Biochemist: The target is a DUF3455 domain-containing protein from Burkholderiaceae: MTLTASGVQNYSCEFDAQHQLGWVFKSPLATLYDASGHATVRHGAGPSWETEDGSRIVGHVLAQQPSETRASIPQLLLETHSTAGSGPLSAVRYVQRLHTVGGLAPTAPCSTEHQAGSSPYLADYVFYR

The starting antibody Fv, numbered sequentially along each chain, is: VH: QVQLVQSGAEVKKPGASVKVSCKASGYTFTYFYMHWVRQAPGQGLEWVGWIYPEDGFTFYAQKFRGRVTMTRDTSISTAYMELSRLRSDDTAVYYCARDPQDYNQPSFAYWGRGTLVTVSS VL: QAVLTQPPSVSGAPGQRVTISCTGSSSDSGAGRLVHWYQQLPGTAPKLLIYGNNNRPSGVPDRFSGSKSGTSASLAITGLQAEDEADYYCQSTWSLREAAVFGGGTQLTVL

Modelled complex:
Amino acid sequence: MTLTASGVQNYSCEFDAQHQLGWVFKSPLATLYDASGHATVRHGAGPSWETEDGSRIVGHVLAQQPSETRASIPQLLLETHSTAGSGPLSAVRYVQRLHTVGGLAPTAPCSTEHQAGSSPYLADYVFYR
Amino acid sequence: QVQLVQSGAEVKKPGASVKVSCKASGYTFTYFYMHWVRQAPGQGLEWVGWIYPEDGFTFYAQKFRGRVTMTRDTSISTAYMELSRLRSDDTAVYYCARDPQDYNQPSFAYWGRGTLVTVSS
Amino acid sequence: QAVLTQPPSVSGAPGQRVTISCTGSSSDSGAGRLVHWYQQLPGTAPKLLIYGNNNRPSGVPDRFSGSKSGTSASLAITGLQAEDEADYYCQSTWSLREAAVFGGGTQLTVL
């Protein structure tokens, strides 16, 4: 099953061990659409994917490759486990993030601890049993 | 800031059990796998297992299956590792380590300071 | 099960370049899998040094670098300093359904 994502990668301005501020990735927030343009999956922290019927999976990265598009987050292979419900996602074992566009940390440096930053991104997500 | 604060050193006799805690702060505790890794004196790092705090699901290294139990209390953002039927070769520093927050950086970026467990007669 | 092979020790004089290898099977460090490096100073927890083959976290000096070719990864340290004397561990990206595996470790001595 292949779904198209439109959303953001969320970052927060945090101190590092050298007491310097920088963007730290926090979470995705995206809606995934089927080929007919219907919103079918919500994608959030964890990373997680959740349907309206309450089936939910969480991912763990196994592999990555560079994006085909410059200045973009990498393409990923994730292994998943089901955390809630029985439904379309319950049997999913792997998710690919493909054809990524954007989503890298904001280029403007952050200056205030906990300052939020969001970067728009697009991707295709492929779900495998 | 992400912090993992572990319980203090323990001294145990062979055959006893030990329960080590790891209190998390600075992130959403339930969204990330928590791993346990040990290191015997003068030895390398040895992975023990993980727990997913949201659902309590666990996976253990084969060497520890039947002796290790990983649990958590989500109300206080704390993970636990209990090791039973202790032997002298279980003497080690036990670390908790969080699975990556940035899934574009899939590594152990955050470690507790370790808990020394000494097993002696 | 999975094995990541590192030399047990390496040494170098201050200012020199040293490298530490990490070699595994195709399932452990093969194409698409990532390799991470940790530094452990005596009496301390491991610290992430290099992630995703060649990326430095904030606060890690640029004299540390990583690379990967096929099943072999390498950590390079240039401008060697006394404070670099530590143990170094590699790790490949792990499966939730398999044991996470560290390399056996490499003791770096600064002469």

Structural biologist: All the structures and binding outcomes here are computed predictions, not measurements.

Biochemist: With H: and L: marking the binder's heavy and light chains, and target residues unprefixed, what do H:Y31->F, H:Q101->H, L:S58->D and L:T93->Y do together?

Structural biologist: That variant is predicted to bind far worse. In the parent sequence, our running best, H:Y31 rests on A45, H:Q101 grazes V24, F25 and K26, L:S58 hydrogen-bonds to D16, and L:T93 meets L62. An aspartate beside D16 could be repelled, but the variant has no reliable pose to check.

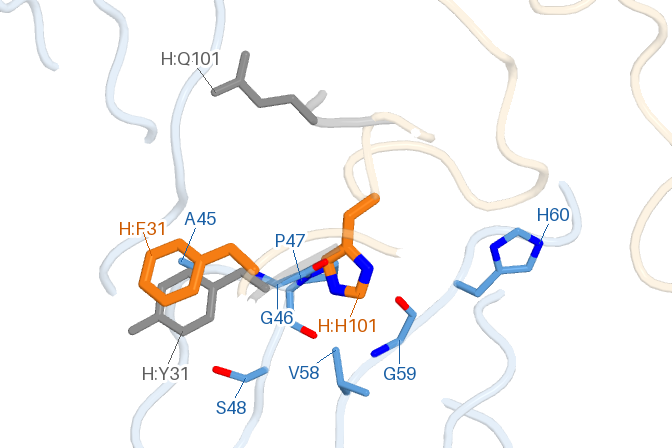
H:Q101->H and H:Y31->F on the parent's pose near A45, P47 and H60, with old side chains gray, new ones orange and target residues blue. Only one of the repeated predictions is pictured each time, with dashes for its possible hydrogen bonds; the description keeps to bonds found in a majority of the models.

Biochemist: What about L:L34->W alone?

Structural biologist: The modelled interface deteriorates sharply. The leucine sits against Q64, and with tryptophan the binder cannot be placed confidently. The larger ring may simply not fit.

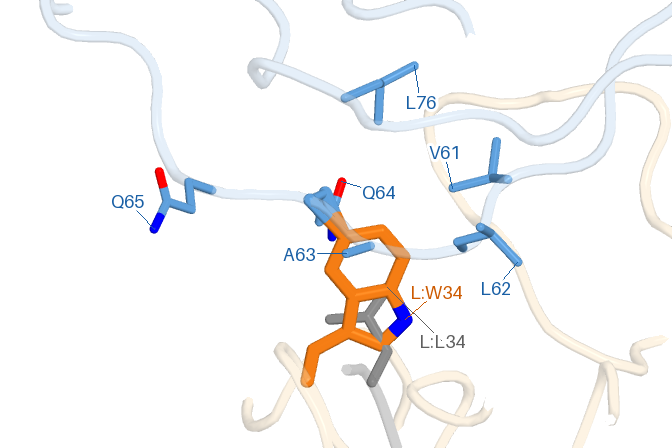
L:L34->W near L62, A63 and Q64.

Biochemist: And H:Y52->I, H:N104->T, L:R33->W and L:S95->A?

Structural biologist: We expect a much weaker binder, with no dependable pose. In the parent, H:Y52 covers V58, H81 and T83, H:N104 hydrogen-bonds to R97, L:S95 does so to E79, and L:R33 brushes L62 and A63. Losing a broad ring or those polar contacts could hurt, though no swap is isolated.

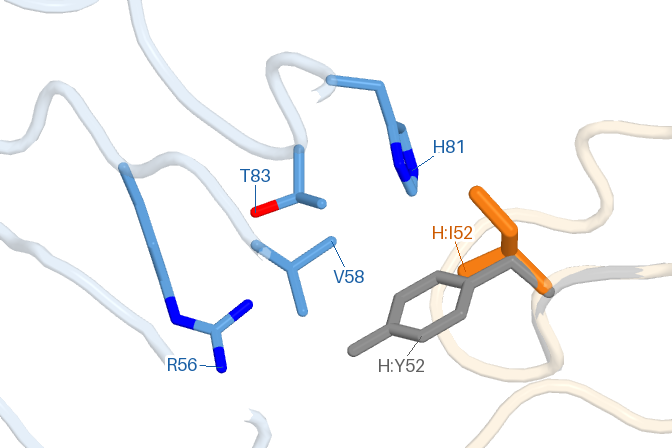
H:Y52->I on the parent's pose, with R56, V58, H81 and T83.

Biochemist: How do H:D55->N, H:N104->V, L:T93->D and L:R97->P fare?

Structural biologist: They are predicted to be strongly deleterious, leaving the pose uncertain. Proline cannot keep L:R97's salt bridge to E79, nor valine H:N104's hydrogen bond to R97. The other swaps put a charge beside hydrophobic L62 and alter a hydrogen-bond partner of H81. Any could contribute.

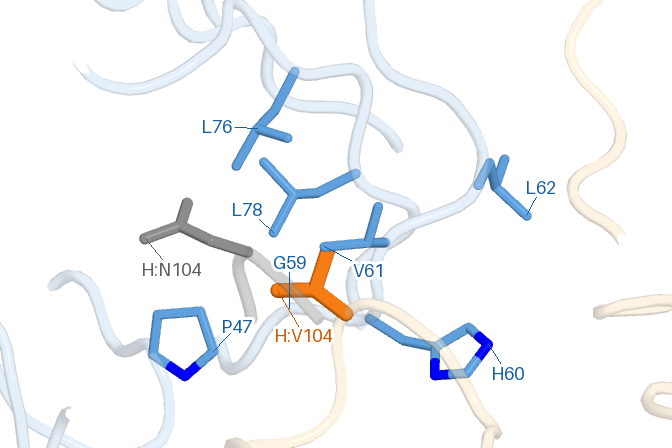
H:N104->V on the parent's pose near P47, H60 and V61.

Biochemist: What happens with just L:W94->S?

Structural biologist: It is predicted to bind far more weakly. The tryptophan lies against H60 and hydrogen-bonds to it through both side chain and backbone. No trustworthy pose emerges with serine, which is probably too small to replace that support.

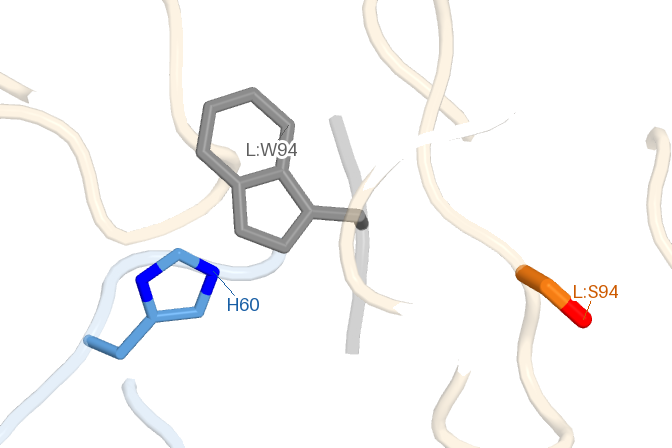
L:W94->S on the parent's pose beside H60.

Biochemist: Take H:D55->S, H:Y103->K, L:R33->Q and L:L96->T.

Structural biologist: That set is predicted to bind much worse, and its placement is unresolved. H:Y103 normally nestles among F25, P47, L76 and R97 and hydrogen-bonds to H43, so lysine would trade a ring for positive charge near an arginine. However, the swaps may also disturb H:D55's bond to H81 and L:L96's fit against H60 and E79.

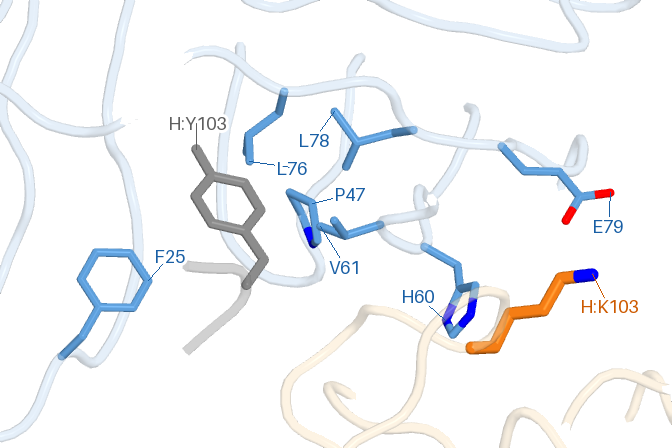
H:Y103->K on the parent's pose near F25, P47 and L76.

Biochemist: And H:Y103->N by itself?

Structural biologist: This is expected to be a far weaker binder. There is no credible pose, but asparagine presumably cannot span the largely hydrophobic patch of F25, P47 and L76 as tyrosine does.

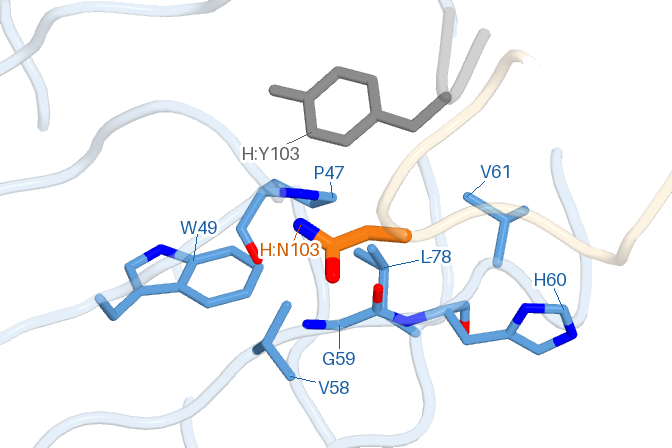
H:Y103->N on the parent's pose near P47, W49 and V61.

Biochemist: What of H:Y31->E, H:Q101->P, H:N104->D and L:W94->R?

Structural biologist: The modelled interface deteriorates badly, with no settled pose. The rings that meet A45 and H60 are gone, R97's hydrogen-bond partner changes, and proline may constrain the heavy chain's third binding loop. Their effects cannot be separated.

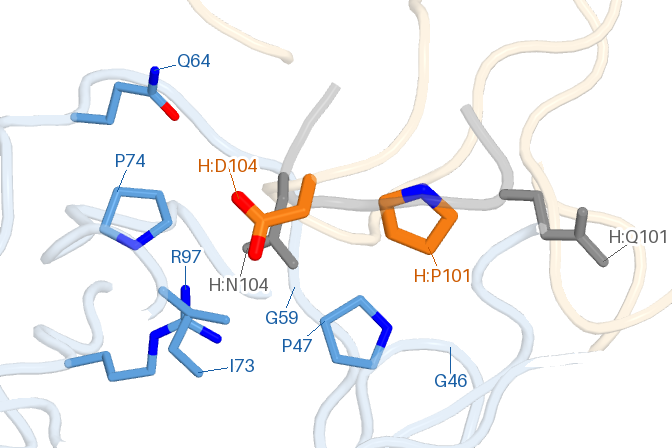
H:Q101->P and H:N104->D on the parent's pose near P47, Q64 and R97.

Biochemist: What does L:S58->T do?

Structural biologist: It is predicted to bind better, and becomes the parent sequence. Serine's hydrogen bond to D16 gives way to packing, plausibly helped by threonine's extra methyl group. Elsewhere, L:L34 gains packing and a backbone hydrogen bond with L62, while L:L96 loses contact with H60, so the benefit may be partly indirect.

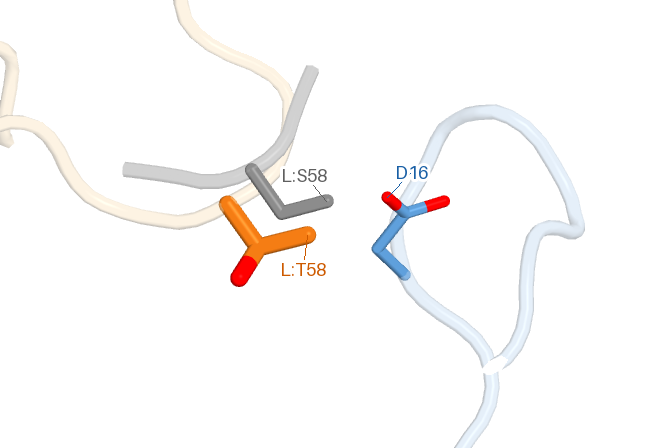
L:S58->T beside D16.

Biochemist: On that parent, how does H:Q105->Y fare?

Structural biologist: The swap is predicted to be deleterious. Glutamine has no consistent contact, whereas tyrosine reaches P74, but the binder shifts. H:Y33 leaves H81 for G59 and H60, and H:Y52 loses T83. The new contacts apparently do not repay those losses.

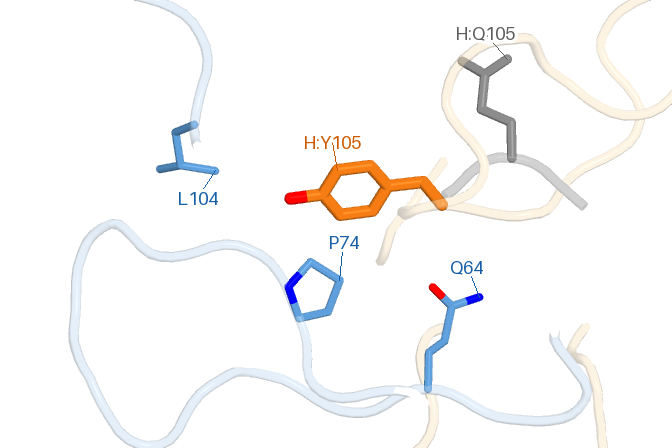
H:Q105->Y with Q64, P74 and L104.

Biochemist: And L:W94->R alone?

Structural biologist: It is predicted to bind more weakly. Arginine only skims L62, giving up tryptophan's packing and hydrogen bonds at H60. The pose also moves, breaking the bonds from H:D55 to H81, H:N104 to R97 and L:L34 to L62. In this parent, the ring seems to help position the binder.

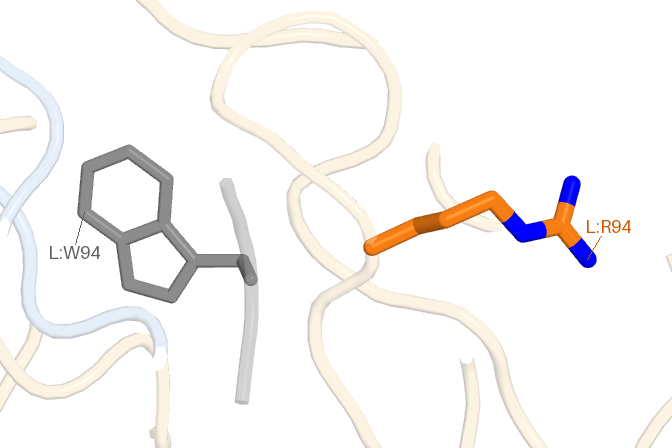
L:W94->R, with the parent binder laid onto the variant's pose.

Biochemist: Now combine H:Y31->D, H:Q101->D, H:Q105->Y and L:W94->R.

Structural biologist: The modelled interface improves greatly, and all four swaps enter the parent sequence. H:Y105 now lies against Q64, H:N104 gains a backbone hydrogen bond to Q64, and H60 gains packing from H:Y33 and a hydrogen bond from H:D99. There are losses too: H:D31 gives up A45, H:D101 only grazes F25 and K26 where glutamine pressed against K26, H:Y103 leaves L76, and L:L34 leaves L62. L:R94 again just skims L62.

So two swaps that are unfavorable alone appear in a favorable combination. Perhaps the heavy chain takes over at H60, and an aspartate suits the positive charge of K26, but no single swap can take the credit.

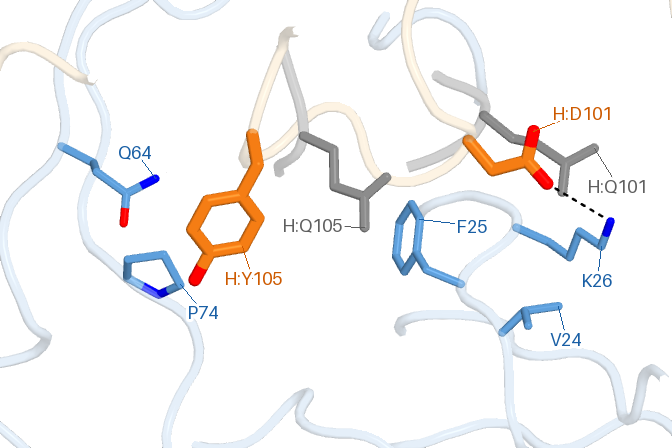
H:Q101->D and H:Q105->Y with F25, K26, Q64 and P74.

Biochemist: From there, what about H:F57->E, H:D102->N, L:S29->I and L:T58->S?

Structural biologist: That variant is predicted to bind far worse. Local contacts explain little: H:E57, H:N102 and L:S58 still meet H81, F25 and D16 respectively, and L:I29, like the serine, has no lasting contact. Elsewhere H:N104 loses its bonds to Q64 and R97, which may matter more.

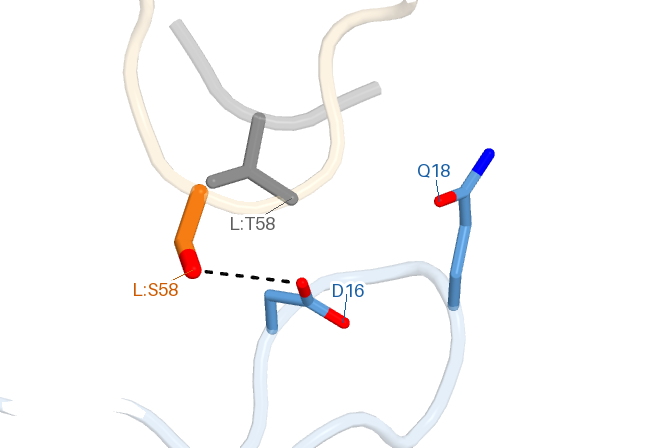
L:T58->S with D16 and Q18.

Biochemist: And H:D31->Y, H:P106->A, L:N55->K and L:T58->S?

Structural biologist: Together they are predicted to be highly deleterious. H:Y31 regains A45, L:K55 brushes Q64, and L:S58 bonds to the F15 backbone. But alanine scarcely reaches H60, where proline fits against H60 and V61. H:D99 loses its bond to H60, and H:N104 exchanges Q64 and R97 for G46 and H60, suggesting a less favorable seating of that loop.

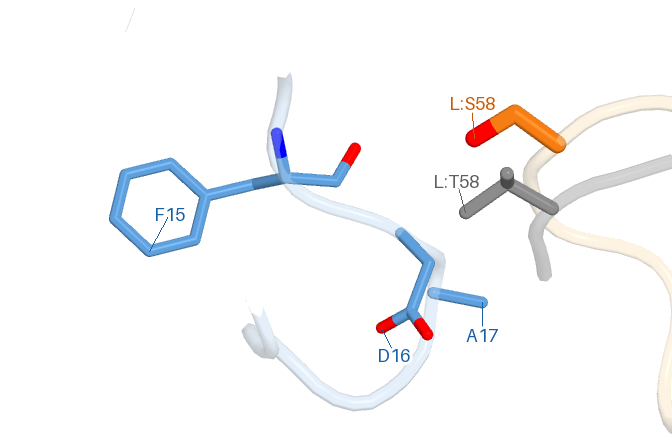
L:T58->S near F15, D16 and A17, with the parent binder laid onto the variant's pose.

Biochemist: What comes of H:D101->Q, H:N104->D, L:G32->Y and L:T58->S?

Structural biologist: A much weaker binder is expected, with no reliable placement. In the parent, H:N104 and L:G32 both make backbone hydrogen bonds with Q64, and these swaps could disturb both. Aspartate might seem a natural partner for R97, but this combination offers no support for that idea.

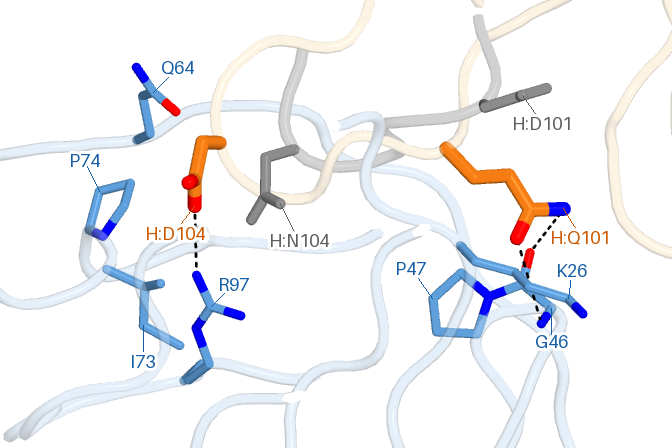
H:N104->D and H:D101->Q with K26, Q64 and R97.

Biochemist: How about H:D102->M?

Structural biologist: It is predicted to bind far more weakly, and the pose becomes uncertain. Aspartate rests against F25, a neighbor that should suit methionine, so that contact does not explain the result.

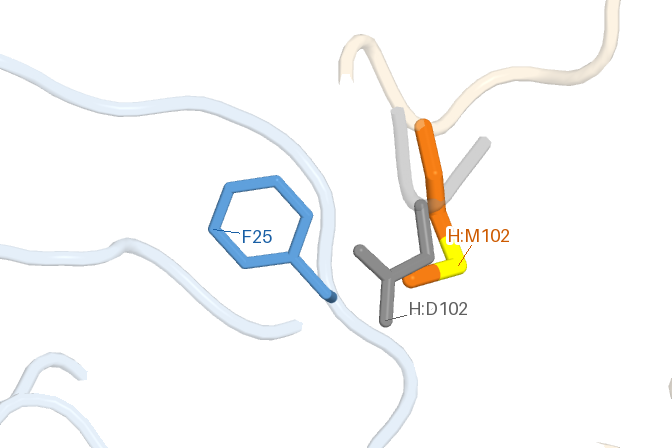
H:D102->M beside F25.

Biochemist: And L:G32->V?

Structural biologist: The modelled interface deteriorates severely. Glycine's backbone hydrogen-bonds to the backbone of Q64, whereas valine merely grazes Q65, and H:D99 also loses its bond to H60. A branched side chain probably prevents the close approach or backbone shape that glycine allows.

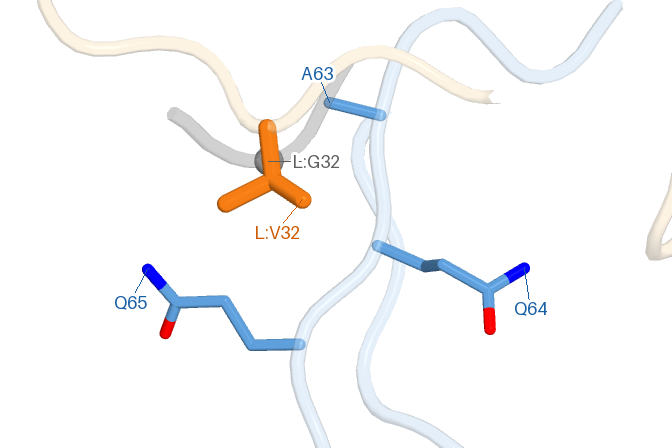
L:G32->V with A63, Q64 and Q65.

Biochemist: Which design ranks best overall?

Structural biologist: The one carrying H:Y31->D, H:Q101->D, H:Q105->Y, L:S58->T and L:W94->R, which is predicted to bind far more tightly than the start: VH: QVQLVQSGAEVKKPGASVKVSCKASGYTFTDFYMHWVRQAPGQGLEWVGWIYPEDGFTFYAQKFRGRVTMTRDTSISTAYMELSRLRSDDTAVYYCARDPDDYNYPSFAYWGRGTLVTVSS VL: QAVLTQPPSVSGAPGQRVTISCTGSSSDSGAGRLVHWYQQLPGTAPKLLIYGNNNRPTGVPDRFSGSKSGTSASLAITGLQAEDEADYYCQSTRSLREAAVFGGGTQLTVL

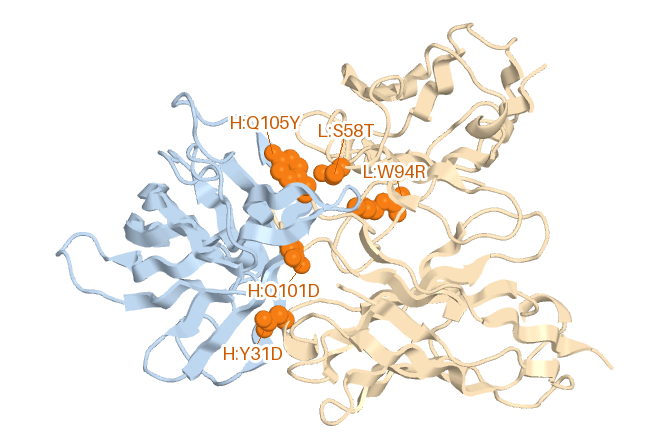
The whole final complex, with the target pale blue, the binder pale orange and side chains that differ from the start as orange spheres.

Biochemist: So what does this target want from a binder?

Structural biologist: The predictions favor aromatic rings on two patches: H:Y103 against F25, P28 and P47, and H:Y33, H:Y52 and H:F57 around H81. Of these, only H:Y103 is tested alone. The favored design also holds H60 with H:D99 and H:P106, bonds to R97 through H:Y103 and H:N104, and lays L:L96 against H60, E79 and T80. Around Q64, the predictions prefer L:G32 to valine and L:L34 to tryptophan. They also favor threonine over serine at L:T58, beside D16, and aspartate over methionine at H:D102.

They argue against replacing H:Y103 with a small polar residue, crowding the light chain's contacts with Q64, or removing the tryptophan at H60 with no other change. H:Y105 and L:R94 are favored only as a set with H:D31 and H:D101, so those swaps are best kept together.